Mutating a nanobody against Streptomyces thioredoxin

The target is thioredoxin from Streptomyces: MSDSTPATPVVLDVWCELQCPDCHQALTDVHALRAKYGDRLDVRLRHFPLEKHKHAYAAAQAAEEAAAQGQDWPYIEAVLARTADLARTGEPLLVEVARELGLDAEEMDTALIDGRHMLIVDADQAEGKAIGVTGTPTYVIGDERLDGGKSQDGLRERIEEITDRLLAERG

The starting nanobody, numbered sequentially rather than by an antibody scheme: QLQLVESGGGLVQAGGSMRLSCAASGTSGLYPGGWHRQAPGKQRELVAKIGEGTATYDDSVKGRFTISRDNTKNTVYLQMNSLKVEDTAVYYCAAVTPRNYRQVYWGQGTQVTVSS

Computed backbone of the complex, before any changes:
Amino acid sequence: MSDSTPATPVVLDVWCELQCPDCHQALTDVHALRAKYGDRLDVRLRHFPLEKHKHAYAAAQAAEEAAAQGQDWPYIEAVLARTADLARTGEPLLVEVARELGLDAEEMDTALIDGRHMLIVDADQAEGKAIGVTGTPTYVIGDERLDGGKSQDGLRERIEEITDRLLAERG
Amino acid sequence: QLQLVESGGGLVQAGGSMRLSCAASGTSGLYPGGWHRQAPGKQRELVAKIGEGTATYDDSVKGRFTISRDNTKNTVYLQMNSLKVEDTAVYYCAAVTPRNYRQVYWGQGTQVTVSS
């Protein structure tokens, strides 16, 4: 009898950027999915900064720095809760959120200046474009891409259907 | 083994030219894509990066530097023309792993010294 399987989790990529209000709204589904599946579902934020959102690129870099300091999702969620403030204030807000969360805010400021995370953000954006992502949020799971920007009715249920199928296929 | 092999660099007179190259070993999984530099007493900063056929440059080097990538050799190049004393710095190649769980890897750094 196996009571522990080190099976590879199902991956849900959420193509997002942190100035996007629809990505903030998506957090409800992300939380519900993570609570339902635990470590059987790996929900990843994939960077897709939209050109129309002036500070999205810097915010993506800030999310990578927060992850390097040990806090990815708490940082992402804190910035997403303040998309209007981010649009008005820009990088100072990104540094202040890091301070509020107890991260090294001076290192955050340095990371935004020296560009240490730019290539990671660029690589995500390039991959998103190659697989057909054109807006945020966009969900990719298995072979399916689900657009979440205009309406999210039934979207979580569809993600759950796909997740359940993929988990059953892995046995 | 070194995951990134940087070459080029050294001493050059102002107004001169120099080419840096950065190759990832075939087994590394790295994709070189950018150059950053650190001048004495300053923070490291972006010089140039290249993605899906699009290059981006710091304003201080636009029109003088050209970044390019040879995908068959997994190598990125930085052609530096019309060099100025202010370009004196250690130049670092930046590369990423492809796909999930991306990380940035830095070269060891290459000194470029521009004399007046």

Every structure and every effect on binding described here is a computer prediction, not a measurement.

In the binder's CDR3 loop, V96 rests against target residues L119 and I120. What does V96G do? The variant scores far below the starting design, which remains the incumbent, and it has no reliable predicted placement on the target. Glycine has no side chain, so the mutation probably leaves a gap over two hydrophobic residues of a target helix.

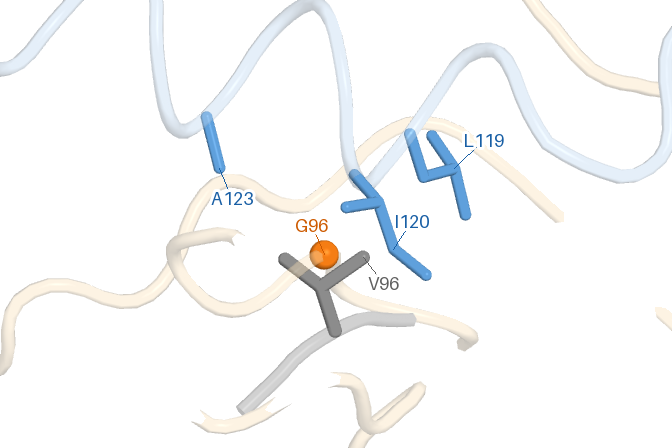
V96G beside target L119, I120 and A123, with the old side chain gray, the new one orange and target residues blue. Only one of the repeated predictions is pictured each time, with dashes for its possible hydrogen bonds; the text goes by what most predictions agree on, which may be fewer bonds.

Binder R102 forms salt bridges with target D124 and E127, touches I120 and A123, hydrogen-bonds to the A123 backbone and lies near the like-charged R46. How does R102H fare? It scores far below the incumbent, with no dependable binding geometry. Histidine is shorter and mostly neutral, so it likely cannot maintain the salt bridges.

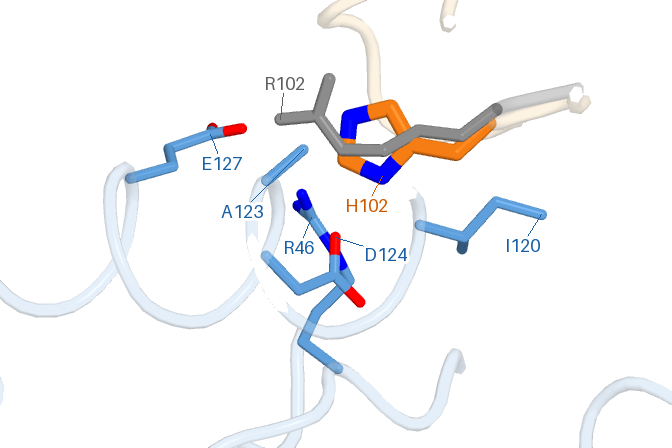
R102H with target R46, I120, A123, D124 and E127.

What happens with V96T, which puts a side chain of similar shape at the binder's contact with target L119 and I120? The result falls far below the incumbent, and the complex is uncertain. Threonine exchanges a methyl group for a hydroxyl. Taken with the glycine result, this suggests that the position needs both bulk and a nonpolar surface.

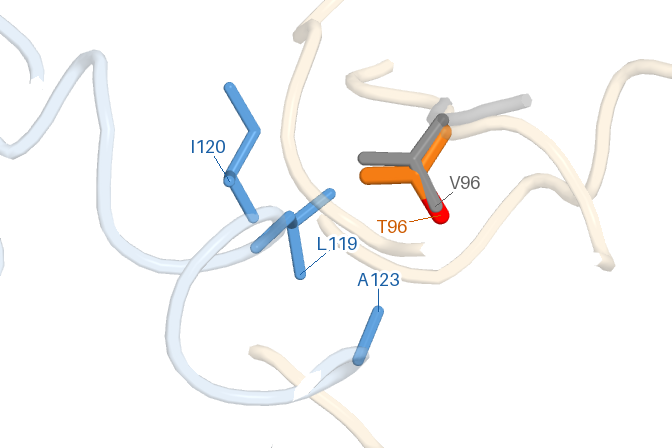
V96T, overlaid on the earlier pose, with target L119, I120 and A123.

N100 in CDR3 only grazes target R44 and R46. What follows when N100D gives it a negative charge? This variant scores below the incumbent. D100 finds no steady partner, while binder R102 loses its packing against target A123 and its salt bridge to E127. Nearby arginines do not guarantee an ion pair, and the new charge may instead shift the loop.

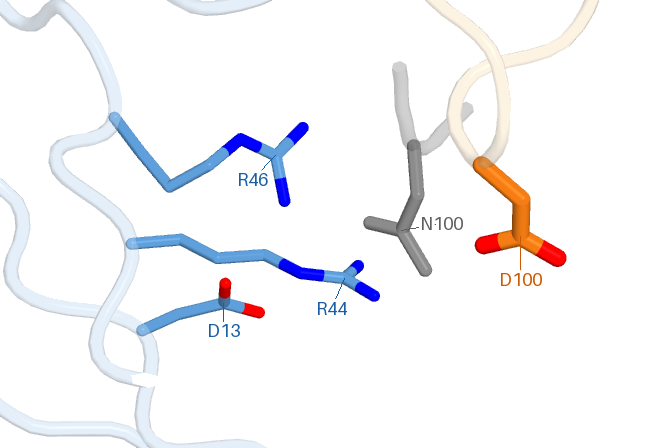
N100D with target D13, R44 and R46.

Q103, also in CDR3, brushes target I120. Where does Q103D land? It lands far below the incumbent, without a trustworthy pose. Such a light contact explains little, although a carboxylate may be costly beside a hydrophobic patch.

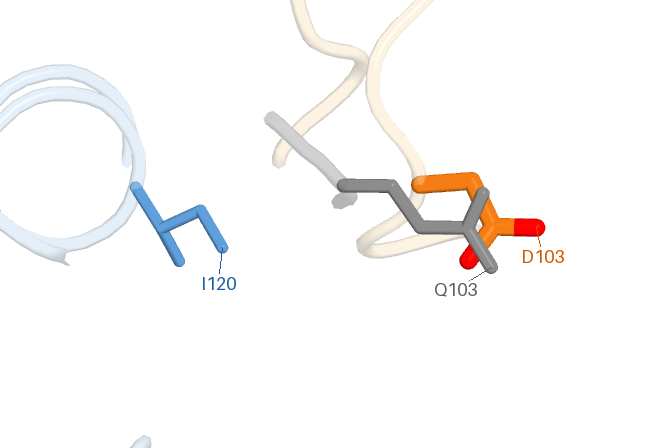
Q103D with target I120.

In CDR2, K49 hydrogen-bonds to target Y57, lies against M118 and L119, and forms a salt bridge with D122. How does K49Y compare? It scores far below the incumbent, and no clear docking emerges. Tyrosine can donate a hydrogen bond, but it lacks the positive charge that probably holds this position against target D122.

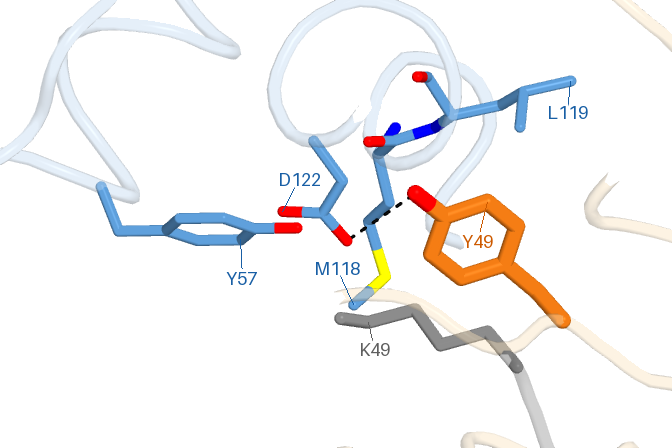
K49Y with target Y57, M118, L119 and D122.

E52 in CDR2 sits against target A126. What comes of making it nonpolar with E52M? The variant scores far below the incumbent and cannot be placed with confidence. The alanine contact does not explain this. Glutamate may benefit from the positive charge of nearby target K129, though no salt bridge is predicted.

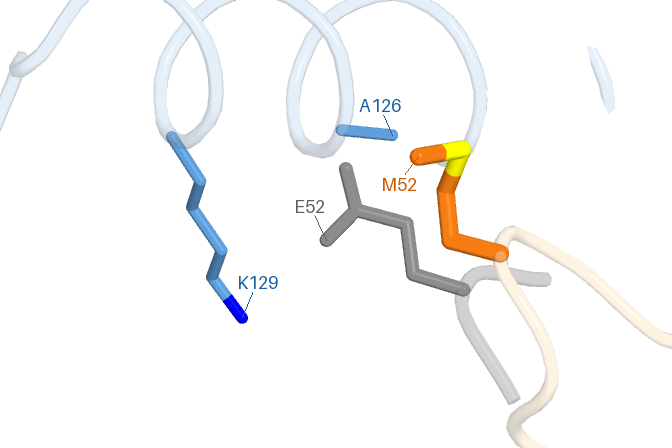
E52M with target A126 and K129.

What about K49L, replacing the binder lysine that meets target Y57, M118, L119 and D122? It too scores far below the incumbent, leaving the binding mode unresolved. Leucine could suit the hydrophobic neighbours, but it offers nothing to Y57 or D122. Like tyrosine, it removes the charge, a plausible shared cause.

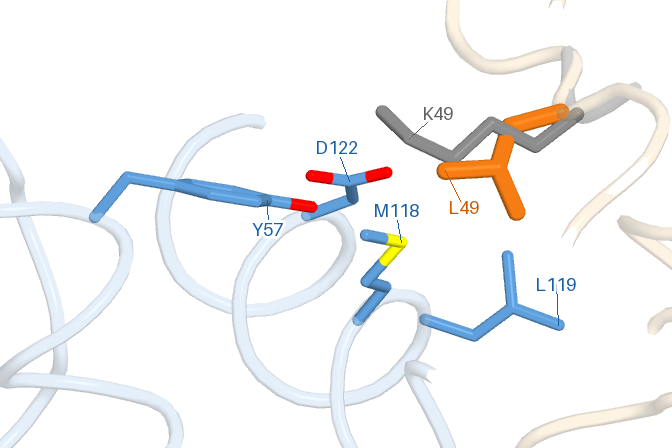
K49L, overlaid on the earlier pose, with target Y57, M118, L119 and D122.

Binder E52 touches target A126, binder Y101 packs against and hydrogen-bonds to target R44, and binder V104 meets target I120. What is the joint effect of E52G, Y101P and V104L? Together they score far below the incumbent, with no credible complex. Glycine could loosen CDR2 and proline could bend CDR3, but no single mutation can be blamed.

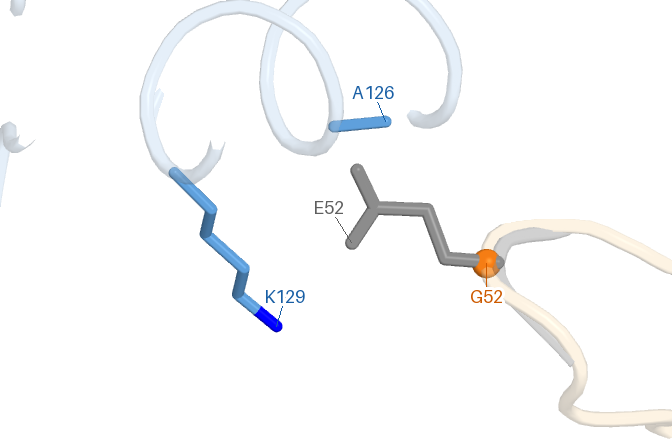
E52G, overlaid on the earlier pose, with target A126 and K129.

R102F puts an aromatic ring where the binder's arginine contacts target I120 and A123 and pairs with D124 and E127. How does it score? Far below the incumbent, and its placement is unreliable. As with histidine, the likely cost is the loss of a long, positively charged side chain beside acidic residues.

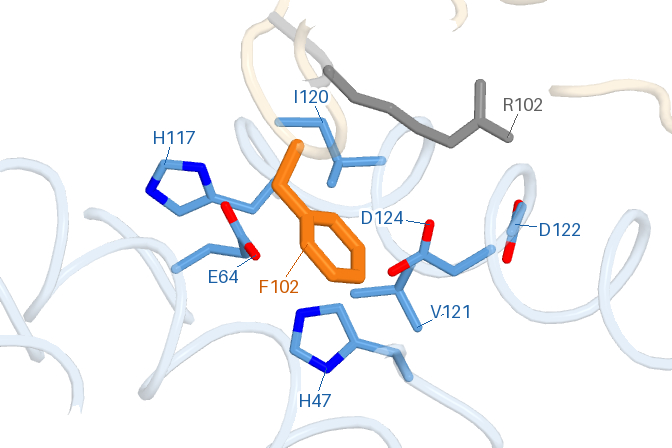
R102F, overlaid on the earlier pose, with target residues including E64, I120, D122 and D124.

G34 in CDR1 lightly touches target L119, binder E52 meets target A126, and binder N100 skims target R44 and R46. What do G34E, E52G and N100V do together? The combination scores far below the incumbent and yields no settled pose. A glutamate crowded against target L119 is one possible cause, but its effect cannot be separated from the others.

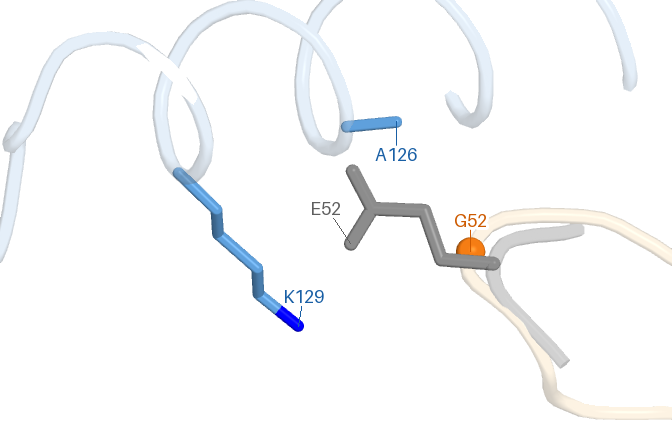
E52G, overlaid on the earlier pose, near target A126 and K129.

Binder Y101 lies against target R44 and hydrogen-bonds to it. What does the larger ring of Y101W bring? This variant scores far below the incumbent, which is still the starting design. Its contacts are too uncertain to read, but tryptophan may be too bulky for this part of CDR3.

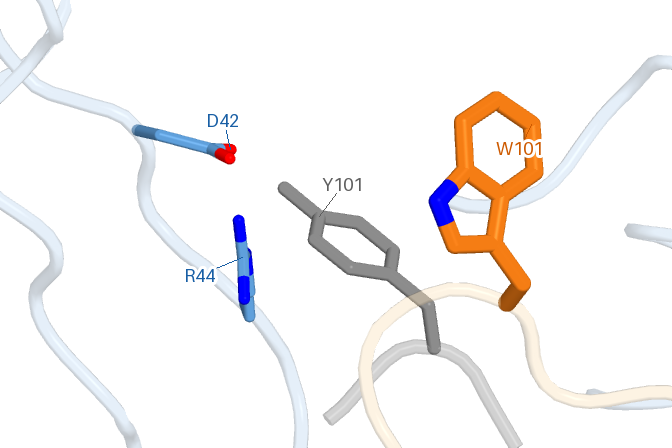
Y101W with target D42 and R44.

P32 in CDR1 has no consistent contact with the target. How does P32V fare? It scores above the incumbent and takes its place. V32 packs against target L119, D122 and A123, which probably helps by extending the nonpolar contact along the helix. Binder Y31 also gains contact with target A123, and framework H36 gains a hydrogen bond to the backbone of target G115. Meanwhile binder K49 leaves target M118, and binder R102 moves away from target I120 and R46.

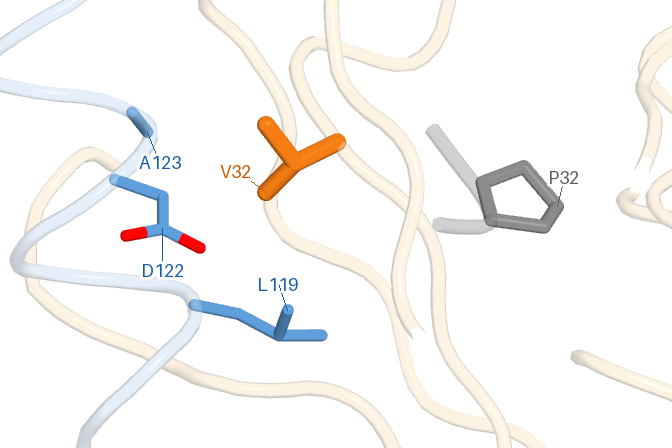
P32V, with the two binders superposed, beside target L119, D122 and A123.

With V32 in place, what happens when G34I enlarges the binder glycine that just reaches target L119? The variant drops far below the incumbent, with no convincing arrangement of the two proteins. Isoleucine matches leucine chemically, so the likelier problem is a lack of room for a side chain.

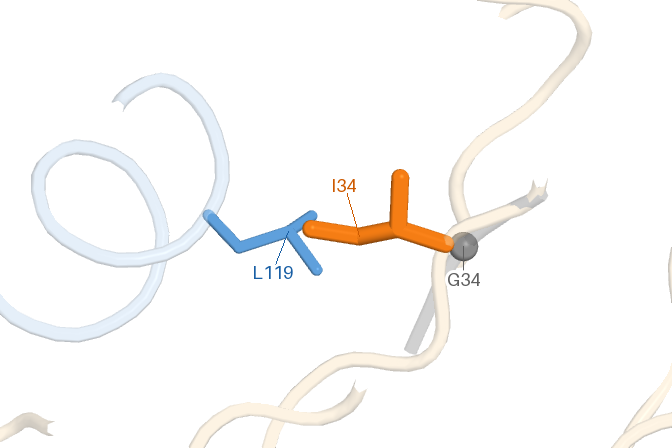
G34I, overlaid on the earlier pose, with target L119.

In the incumbent, binder Y101 makes only glancing contact with target R46, I120 and E127. What does Y101N do? It scores above the incumbent and is carried forward with V32. N101 hydrogen-bonds to target E127, binder Y31 gains contact with target A126, and binder R102 is again near target R46. A small polar residue may fit this loop more easily than a ring, which agrees with the tryptophan result.

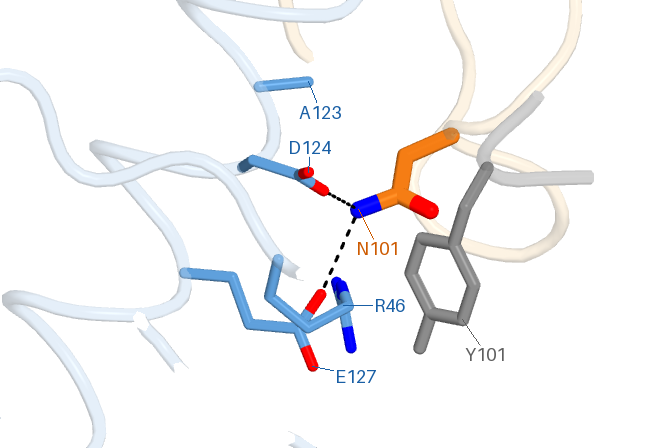
Y101N with target R46, A123, D124 and E127.

In CDR1, G29 has no steady partner, Y31 rests on target A123 and A126 and hydrogen-bonds to the E127 backbone, and G33 grazes target L119. What results from combining G29R, Y31F and G33V? The variant scores above the incumbent, and all three mutations are kept. F31 retains both alanine contacts without the hydrogen bond, R29 makes no lasting contact, and V33 still only grazes L119. These contacts do not explain the gain. The loop may be better shaped, but no one mutation can take the credit.

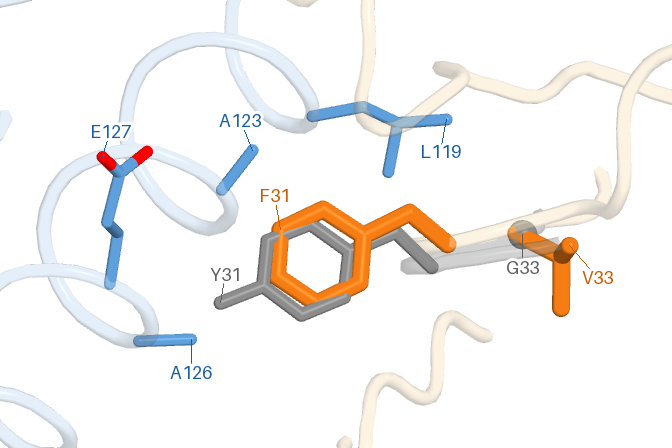
Y31F and G33V with target L119, A123, A126 and E127.

Binder F31 covers target A123 and A126, binder G34 brushes target L119, and binder K49 engages target Y57, L119 and D122. How do F31L, G34M and K49R fare together? They score far below the incumbent, and no pose is dependable. Arginine keeps the charge but alters its shape, while leucine gives up the ring. Crowding at position 34 would fit the other variants there, though this one does not isolate it.

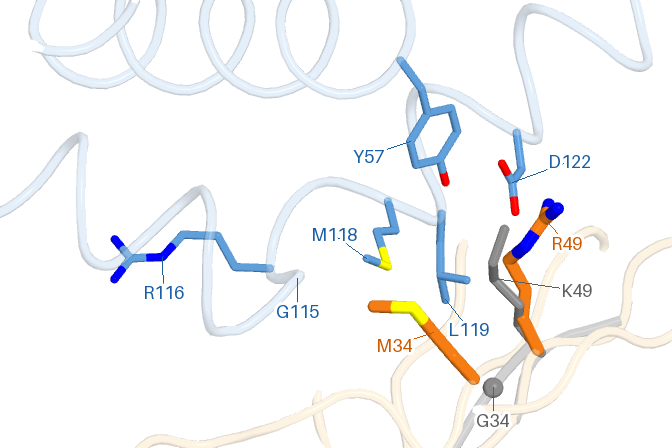
K49R and G34M, overlaid on the earlier pose, with target residues including Y57, M118, L119 and D122.

Neither T56 in CDR2 nor, by now, N101 in CDR3 holds a steady target contact, while binder V104 rests on target I120. What do T56E, N101P and V104I achieve? The variant scores below the incumbent and is set aside. I104 reaches target H117, L119 and I120, P101 skims I120, and E56 has no stable partner. Wider contact at one site does not ensure a better design: proline may strain the loop or isoleucine may crowd it, but the effects are entangled.

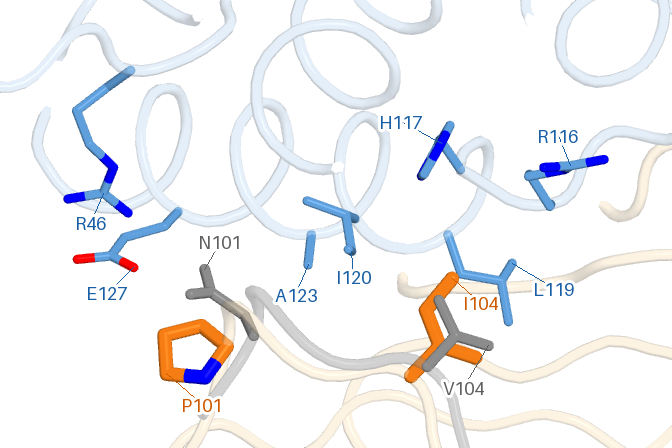
V104I and N101P with target residues including H117, L119, I120 and E127.

The best design carries G29R, Y31F, P32V, G33V and Y101N. It scores far above the starting design, and its interface is predicted with confidence.

Its sequence is: QLQLVESGGGLVQAGGSMRLSCAASGTSRLFVVGWHRQAPGKQRELVAKIGEGTATYDDSVKGRFTISRDNTKNTVYLQMNSLKVEDTAVYYCAAVTPRNNRQVYWGQGTQVTVSS

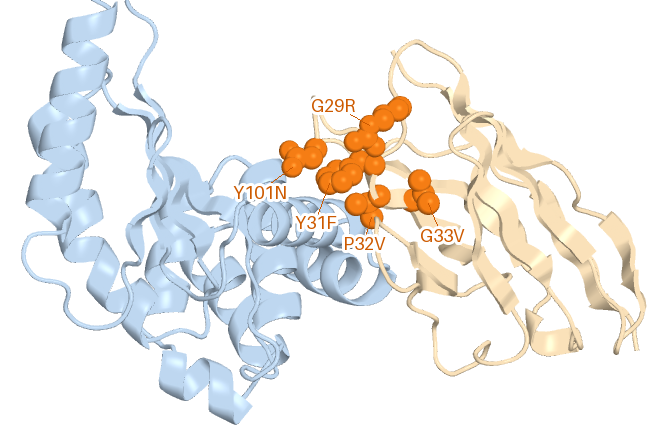
The whole final complex, with the target pale blue, the binder pale orange and side chains that differ from the start as orange spheres.

The predictions favor a binder that covers the target's helical surface at L119, I120, A123 and A126 with nonpolar side chains. Binder F31, V32, V96 and V104 do this, with the clearest evidence for valine at 32 and 96. The framework extends the modelled interface, although its contacts go untested: Q43 meets target I113, H36 the backbone of G115, W106 the target's R116, and L46 its M118.

Around that patch, the predictions favor long, positively charged side chains. Binder K49 pairs with target D122 and hydrogen-bonds to Y57. Binder R102 pairs with target D124 and E127 at the start but with E64 in the best design, so the preference for arginine is clearer than its exact partner. Glycine at binder position 34, glutamate at 52 and a small polar asparagine at 101 are also preferred among the residues tried.

The binder changes to avoid, by these predictions, are removing the charge at 49 or 102, putting glycine or a polar residue at 96, adding bulk at 34 or 101, and placing aspartate at 100 or 103.